# Reading an antibody interface with excisionase, mutant by mutant

The target is an excisionase from Pseudomonadota, and the sequence shown may be a single domain of it. Its site centres on a helix, a short loop and the start of the next helix, a stretch rich in acidic side chains. Every structure and outcome here is a computed prediction, with nothing measured in the lab.

Target sequence: MSTGTAPKTYRWVKLSKHCEETGDTPDAVHARRRKRVWTDGVQCRLGPDGNLYINPEEYNTWVESQPQQLHAHAA

Starting antibody Fv: VH: QVQLVQSGAEVKKPGASVKVSCKASGYTSIPALVHWVRQAPGQGLEWMGRILFYSGNTKYAPRLQDRVTMTRDTSTSTVYMELSSLRSEDTAVYYCARRELGLPALYWGQGTTVTVSS VL: DVVMTQSPLSLPVTLGQPASISCKSSQSLLDDEGNSWLHWFQQRPGQSPRRLIYKASNRDSGVPDRFSGSGSGTDFTLKISRVEAEDVGVYYCMQSYHPNHTFGQGTRLEIK

Here is the predicted structure of the unmutated complex.
């Protein structure tokens, strides 16, 4: 069984890299976390170094679930 | 090297709309993120919003949110900014600023002058 | 909205002398990683803007090393160690920590 390997995205990236790559902002990410629009362990995760990490695949899934504007789906 | 080419100058009457385009010149590329920034004569820079090229998702400055629409055409790798219900204070040079995937650099279009007068 | 306040608004400088421009944010721009989401732009007469510095202290590619940025949180400085004739223009700070990005009013640098 041969697989063609698509380029892989990093599973977890620091908040700053996520923001630079996507145009998201630290304030918006923190607001989603406070309002429980994003769930720790899904779109974001606090790392062992104390930094916030973002899952790019889950971010894209969340973005693509919005029909007209950026609103997260409730858990 | 990325060169951004914007559509030409526009003269509009109050109440009309304008649509400005922004495209990479010289080769096919896909922007990751495009900002729009305007500058009224003799004034500073005003951020209008940004669009994510792949998803089409947008964020607009609250002052303009009711009147601005940003779109993209994936087949031509072109981004558009449309401003409706034009007023004289919308007279400005409109710039696109583009970030390429994986590069920190920000590239700017040459600017598009939009003049709103009766 | 986050208000970005620049000073001075007009900065006449003698060629070869240093220049310093201040930018103050009404809210902190500091993230958990210690980055400050403050950027500096230059606009030469008749030209499109150009980013010089991103995230407070990182020079963009092709920006001369006489430009440097410093500061964190709410107080930031752009320095030009030795002003050259090509440095004439308007300098803007801008924040992207908050979803509604905002620019300072601009600082006009002139050769006296």
């Amino acid at each position: 069984m041969s697989t063609g390997t698509a380029p892989k995205t990093y599973r977890w990236v620091k908040l700053s890299k996520h923001c630079e790559e996507t145009g998201d902002t630290p304030d918006a990410v923190h607001a989603r976390r406070r309002k429980r629009v994003w769930t720790d362990g899904v779109q974001c995760r606090l790392g062992p170094d104390g930094n916030l990490y973002i899952n790019p695949e889950e971010y894209n899934t969340w973005v693509e679930s919005q029909p007209q504007q950026l609103h997260a789906h409730a858990a | 090297q990325v060169q951004l080419v914007q559509s030409g100058a526009e003269v509009k009457k109050p109440g009309a709309s304008v649509k400005v385009s922004c495209k990479a010149s010289g080769y096919t590329s896909i922007p990751a993120l495009v900002h729009w920034v305007r500058q009224a004569p003799g004034q500073g820079l005003e951020w209008m919003g940004r669009i994510l090229f792949y998803s089409g998702n947008t964020k607009y400055a609250p002052r303009l949110q009711d009147r601005v629409t940003m779109t993209r055409d994936t087949s031509t790798s072109t981004v558009y900014m449309e401003l409706s219900s034009l007023r004289s204070e919308d007279t400005a040079v409109y710039y696109c600023a583009r970030r390429e995937l994986g590069l920190p650099a920000l590239y700017w279009g040459q600017g598009t002058t939009v003049t709103v007068s009766s | 909205d986050v208000v970005m306040t620049q000073s001075p608004l007009s900065l006449p400088v003698t060629l070869g002398q240093p220049a310093s421009i201040s930018c103050k944010s009404s809210q902190s721009l500091l993230d958990d990683e210690g980055n400050s989401w403050l950027h500096w732009f230059q606009q030469r007469p008749g030209q499109s803007p150009r980013r010089l510095i991103y995230k407070a202290s990182n020079r963009d590619s092709g920006v001369p090393d006489r430009f440097s940025g410093s500061g964190s949180g709410t107080d930031f400085t752009l320095k030009i160690s030795r002003v050259e004739a090509e440095d004439v223009g308007v300098y803007y700070c801008m924040q992207s920590y908050h979803p509604n990005h905002t620019f300072g009013q601009g600082t006009r640098l002139e050769i006296k």

Numbering runs sequentially along each chain. Antibody residues carry VH or VL, and all others belong to the target. At the start, VL Glu33 hydrogen-bonds to target Leu15 and Ser16, VL Trp37 lies against the helix, and VL Lys55 forms a salt bridge with Glu20. VH meets the target from Glu20 to Gly23, while CDR-L3 gathers around Asp27.

Mutant 1. Our model suggests that VH serine 55 to leucine greatly enhances recognition of the target. The serine, in CDR-H2, has no lasting partner, whereas leucine rests against target Asn60 and Val63, probably because its longer nonpolar side chain can reach that helix. VH Leu33 also gains contact with Thr22, and VH Arg50 bonds to the Gly23 backbone. This mutant becomes the running best.

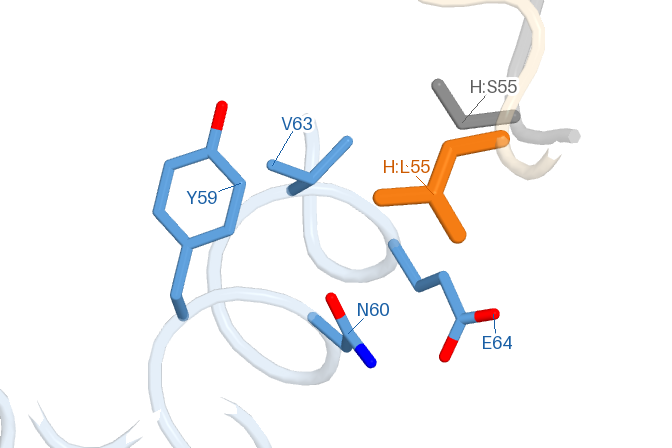
VH serine 55 to leucine, with the old side chain gray, the new one orange, and target Tyr59, Asn60, Val63 and Glu64 blue. Only one of the repeated predictions is pictured each time, with dashes for its possible hydrogen bonds; the discussion ignores those that don't recur across predictions.

Mutant 2. Assessed for binding, the VL serine 96 to isoleucine variant is predicted to bind far less strongly than the running best. At this CDR-L3 position, both side chains only graze target Thr25 and Pro26, so the contacts do not explain the loss. Serine stays.

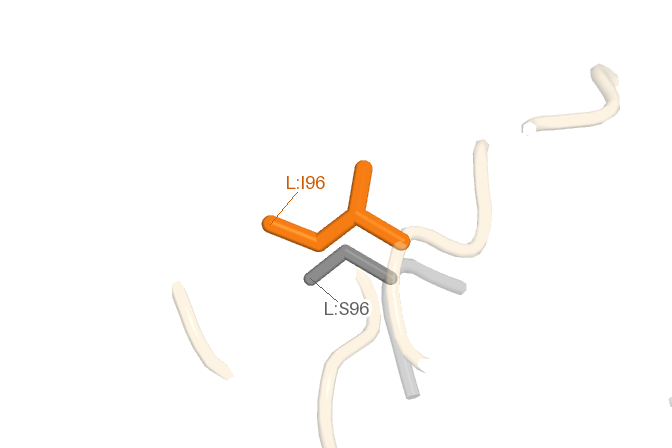
VL serine 96 to isoleucine, with no target residue close enough to be drawn.

Mutant 3. The mutation here is VL glutamate 33 to asparagine, and predicted binding worsens sharply. The glutamate, in CDR-L1, lies against target Lys14 and hydrogen-bonds to the Ser16 side chain and the backbone of Leu15 and Ser16. A carboxylate suits the exposed backbone NH groups at the start of a helix, which shorter, neutral asparagine may serve poorly. The mutant cannot be placed reliably on the target and is dropped.

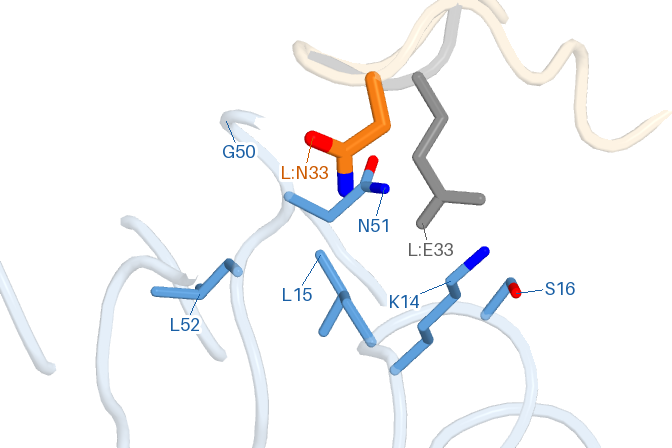
VL glutamate 33 to asparagine, near target Lys14, Leu15, Ser16 and Asn51.

Mutant 4. Binding is evaluated for VL tyrosine 97 to serine, which is predicted to hurt it badly. Serine keeps this CDR-L3 residue's backbone bond to target Asp27 and adds hydrogen bonds to Thr25 and Asp27, but the ring's packing against Pro26 and Asp27 disappears. The bond from VL His98 to Asp27 goes too, along with VH contacts at Thr22 and Asn60. The new polar contacts apparently cannot replace the aromatic surface, and tyrosine stays.

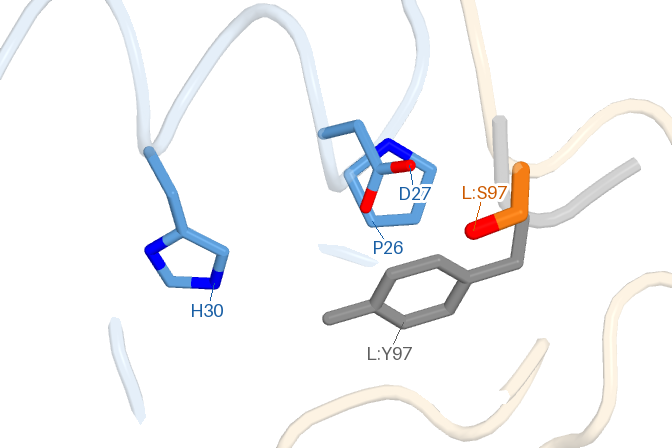
VL tyrosine 97 to serine, beside target Pro26, Asp27 and His30.

Mutant 5. VL glutamate 33 to threonine seems to diminish predicted affinity greatly. No dependable arrangement of the complex emerges, so there are no new contacts to read. Threonine can form hydrogen bonds, but probably lacks the reach and charge to hold target Leu15 and Ser16. Glutamate is retained.

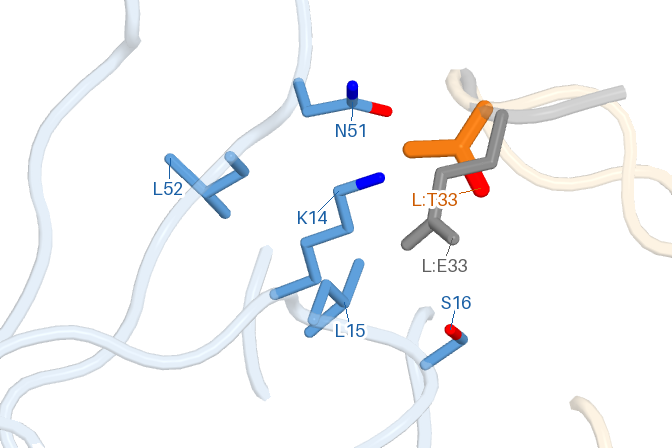
VL glutamate 33 to threonine, near target Lys14, Leu15 and Ser16.

Mutant 6. For the variant combining VH leucine 55 to glutamine with VL serine 96 to tyrosine, binding is expected to deteriorate severely. Glutamine still touches target Val63 but gives up Asn60. Tyrosine meets Thr25 and bonds to the Gly23 backbone, while VH Arg50 loses its own bond there and VH Leu52 leaves Thr22. The tyrosine may displace its neighbours, but the two mutations' effects cannot be separated. Neither is kept.

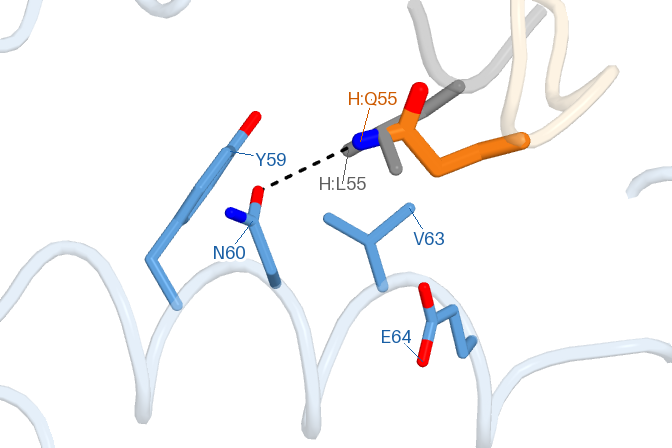
VH leucine 55 to glutamine, with target Tyr59, Asn60, Val63 and Glu64.

Mutant 7. Our model suggests that VL serine 96 to histidine strongly hinders recognition. Histidine brushes target Gly23 and Asp24 as well as Thr25 and Pro26, without a firm interaction. Every replacement tried here is bulkier than serine, which hints at limited room, although the contacts do not establish that. The running best is unchanged.

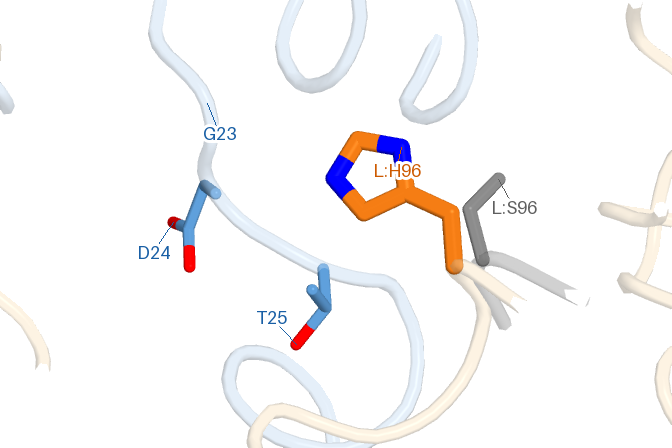
VL serine 96 to histidine, near target Gly23, Asp24 and Thr25.

Mutant 8. When the VL glutamate 33 to aspartate variant is assessed, its computed binding is far weaker than that of the running best. Aspartate preserves the charge and the contacts with target Lys14 and Ser16, but misses the Leu15 backbone. VL Asp32 gains a bond to His30, yet VH Leu33 leaves Thr22 and Gly23, and VH Arg50 loses its Gly23 bond. Aspartate is one methylene shorter, so length seems to matter alongside charge. Glutamate stays.

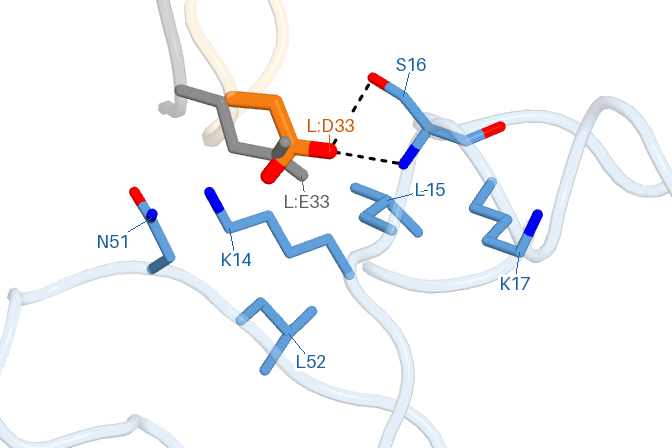
VL glutamate 33 to aspartate, beside target Lys14, Leu15, Ser16 and Lys17.

Mutant 9. Here VH arginine 50 to lysine is paired with VL glutamate 33 to arginine, and modelled binding worsens greatly. The complex is too uncertain to show new contacts. Lysine may miss the bond from CDR-H2 to target Gly23, and the new arginine would bring positive charge toward Lys14. Neither mutation can be blamed separately, and both are discarded.

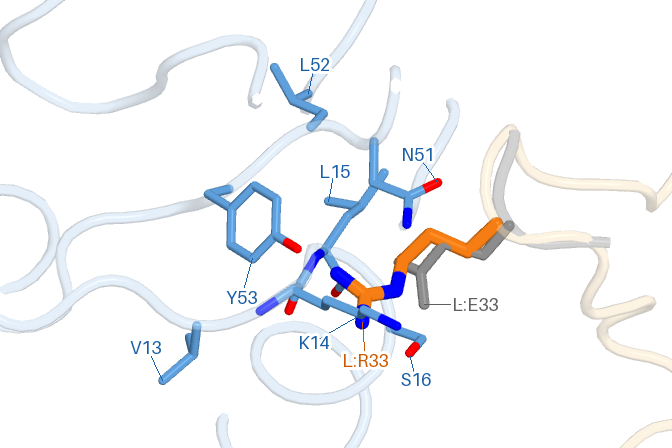
VL glutamate 33 to arginine, with the variant laid onto the earlier design's pose near target Lys14, Leu15 and Ser16.

Mutant 10. Binding is evaluated for VL histidine 98 to threonine, which hurts it in the prediction. Threonine still sits against target Asp27 but lacks the hydrogen bond that this CDR-L3 histidine makes, a plausible cause of the decline. VL Pro99 also slips off Asp27, and VH Leu33 off Thr22. Histidine is retained.

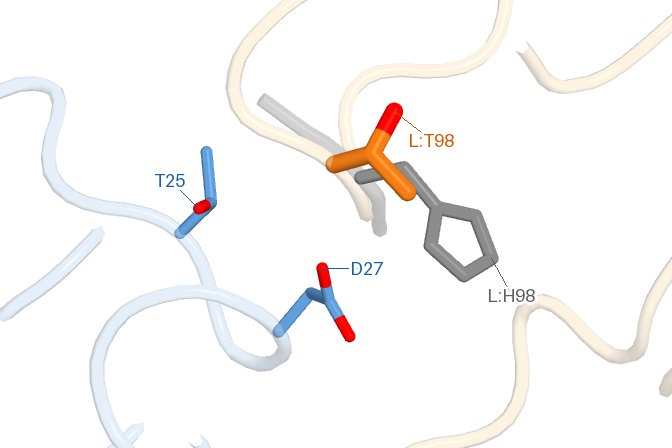
VL histidine 98 to threonine, with target Thr25 and Asp27.

Mutant 11. VL glutamate 33 to asparagine together with VL tryptophan 37 to lysine seems to diminish computed affinity severely. The tryptophan, though a framework residue, covers target Ser16, Cys19, Glu20 and Pro26. The mutant has no trustworthy placement and is set aside. Asparagine alone has the same result, so this says little about the lysine.

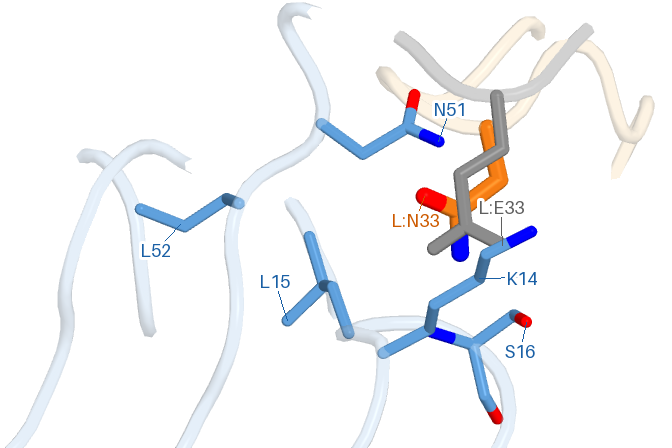
VL glutamate 33 to asparagine, with the variant overlaid on the earlier design's pose beside target Lys14, Leu15 and Ser16.

Mutant 12. For the VL aspartate 32 to arginine variant, predicted binding deteriorates steeply. The aspartate, in CDR-L1, only skims target Gly50, Asn51 and Leu52, yet with arginine no convincing complex forms. Such light contacts do not explain the loss, though added bulk or reversed charge might disturb neighbouring VL Glu33. Aspartate stays.

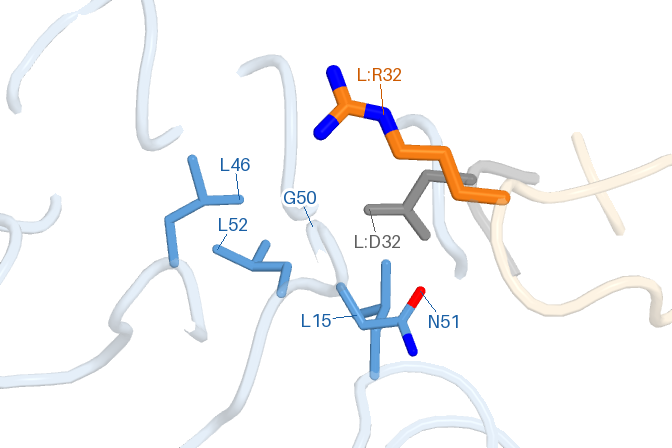
VL aspartate 32 to arginine, near target Leu15, Gly50, Asn51 and Leu52.

Mutant 13. Our model suggests that VL tryptophan 37 to phenylalanine greatly hinders recognition. The antibody's position on the target becomes uncertain. Phenylalanine is also aromatic, but its smaller ring probably cannot span target Ser16, Cys19, Glu20 and Pro26 as the indole does. Tryptophan is kept.

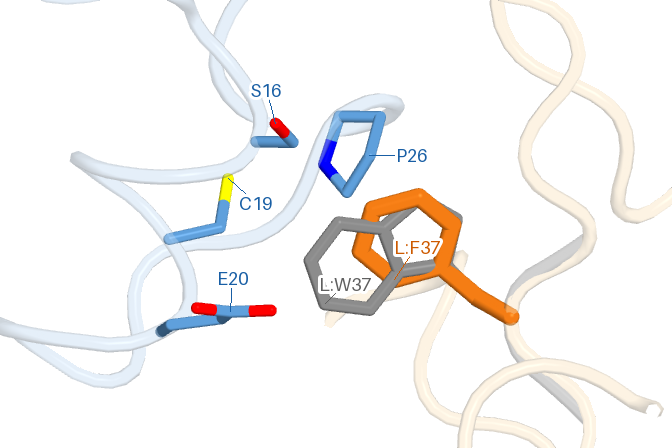
VL tryptophan 37 to phenylalanine, with the variant laid onto the earlier design's pose against target Ser16, Cys19, Glu20 and Pro26.

Mutant 14. Assessed for binding, the VL histidine 98 to alanine variant is predicted to bind much less strongly than the running best. Alanine loses both the hydrogen bond and the close packing at target Asp27. The antibody shifts, with VL Asp32 settling against Asn51 and VH Leu55 leaving Asn60 and Val63. Threonine keeps the packing and costs less, so both roles probably count. Histidine stays.

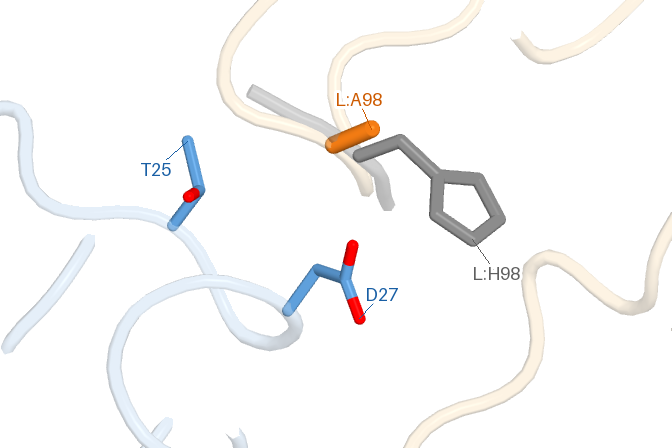
VL histidine 98 to alanine, with target Thr25 and Asp27.

Mutant 15. The mutation here is VH proline 31 to arginine, and predicted binding improves. The proline, in CDR-H1, makes no consistent contact, and arginine comes near target Arg11, a like charge, so the contacts do not explain the gain. Attraction to the broadly acidic site or a freer loop backbone might contribute. This mutant becomes the running best.

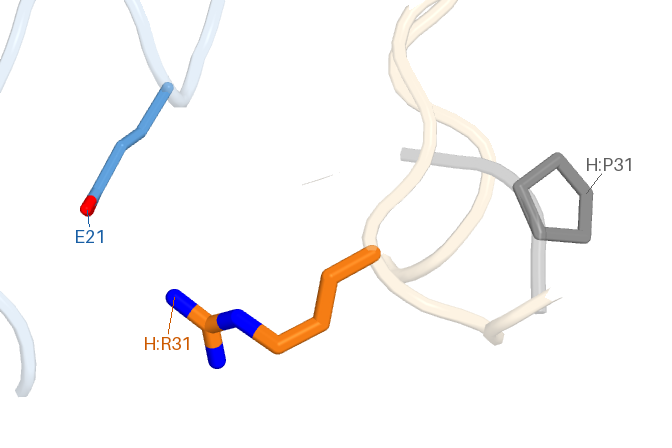
VH proline 31 to arginine, with the old binder laid onto the new pose near target Glu21.

Mutant 16. Binding is evaluated for VH leucine 101 to histidine with VL proline 99 to aspartate, which together are predicted to help it. In CDR-H3, histidine keeps leucine's contact with target Glu21 and adds a hydrogen bond. Glu21 also gains a salt bridge from VH Arg99 and a backbone bond from VH Gly102, partners well suited to a carboxylate. In CDR-L3, aspartate trades proline's contact with Asp27 for a bond to Thr25, despite the like charge of nearby Asp24. Neither mutation can take the credit alone, and both are carried forward.

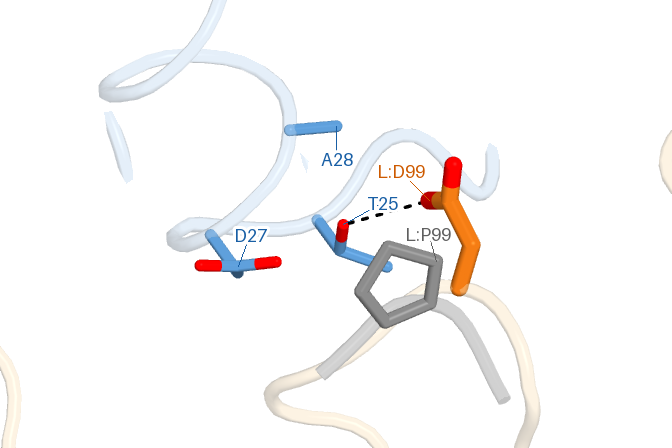
VL proline 99 to aspartate, beside target Thr25, Asp27 and Ala28.

Mutant 16 is the best design overall and is predicted to bind far better than the start. It carries VH proline 31 to arginine, VH serine 55 to leucine, VH leucine 101 to histidine and VL proline 99 to aspartate.

Final sequence: VH: QVQLVQSGAEVKKPGASVKVSCKASGYTSIRALVHWVRQAPGQGLEWMGRILFYLGNTKYAPRLQDRVTMTRDTSTSTVYMELSSLRSEDTAVYYCARREHGLPALYWGQGTTVTVSS VL: DVVMTQSPLSLPVTLGQPASISCKSSQSLLDDEGNSWLHWFQQRPGQSPRRLIYKASNRDSGVPDRFSGSGSGTDFTLKISRVEAEDVGVYYCMQSYHDNHTFGQGTRLEIK

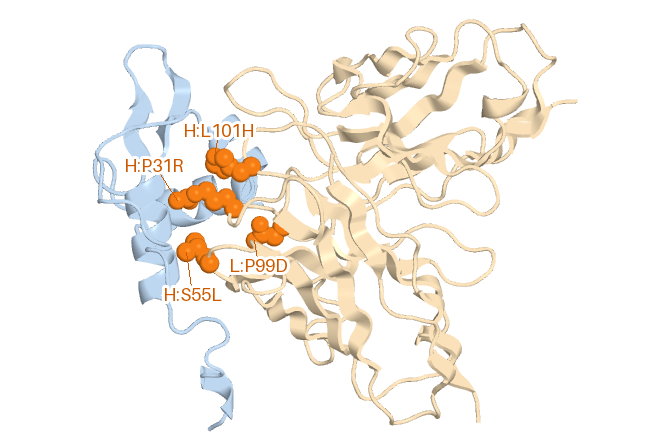
The whole final complex, with the target pale blue, the binder pale orange, and side chains that differ from the start as orange spheres.

Against this target, the predictions favor a long acidic side chain, VL Glu33, at the helix beginning with Leu15 and Ser16, and the broad ring of VL Trp37 alongside. Around Pro26 and Asp27 they favor aromatic VL Tyr97, with VL His98 supplying both packing and a hydrogen bond. From VH, they prefer nonpolar leucine at position 55 against Val63, and the best design surrounds Glu21 with hydrogen-bond donors and positive charge. VH Arg31 is also preferred, for unclear reasons. They argue against shortening VL Glu33, shrinking the rings at VL 37, 97 or 98, enlarging VL Ser96, or replacing the acids at VL 32 and 33 with arginine.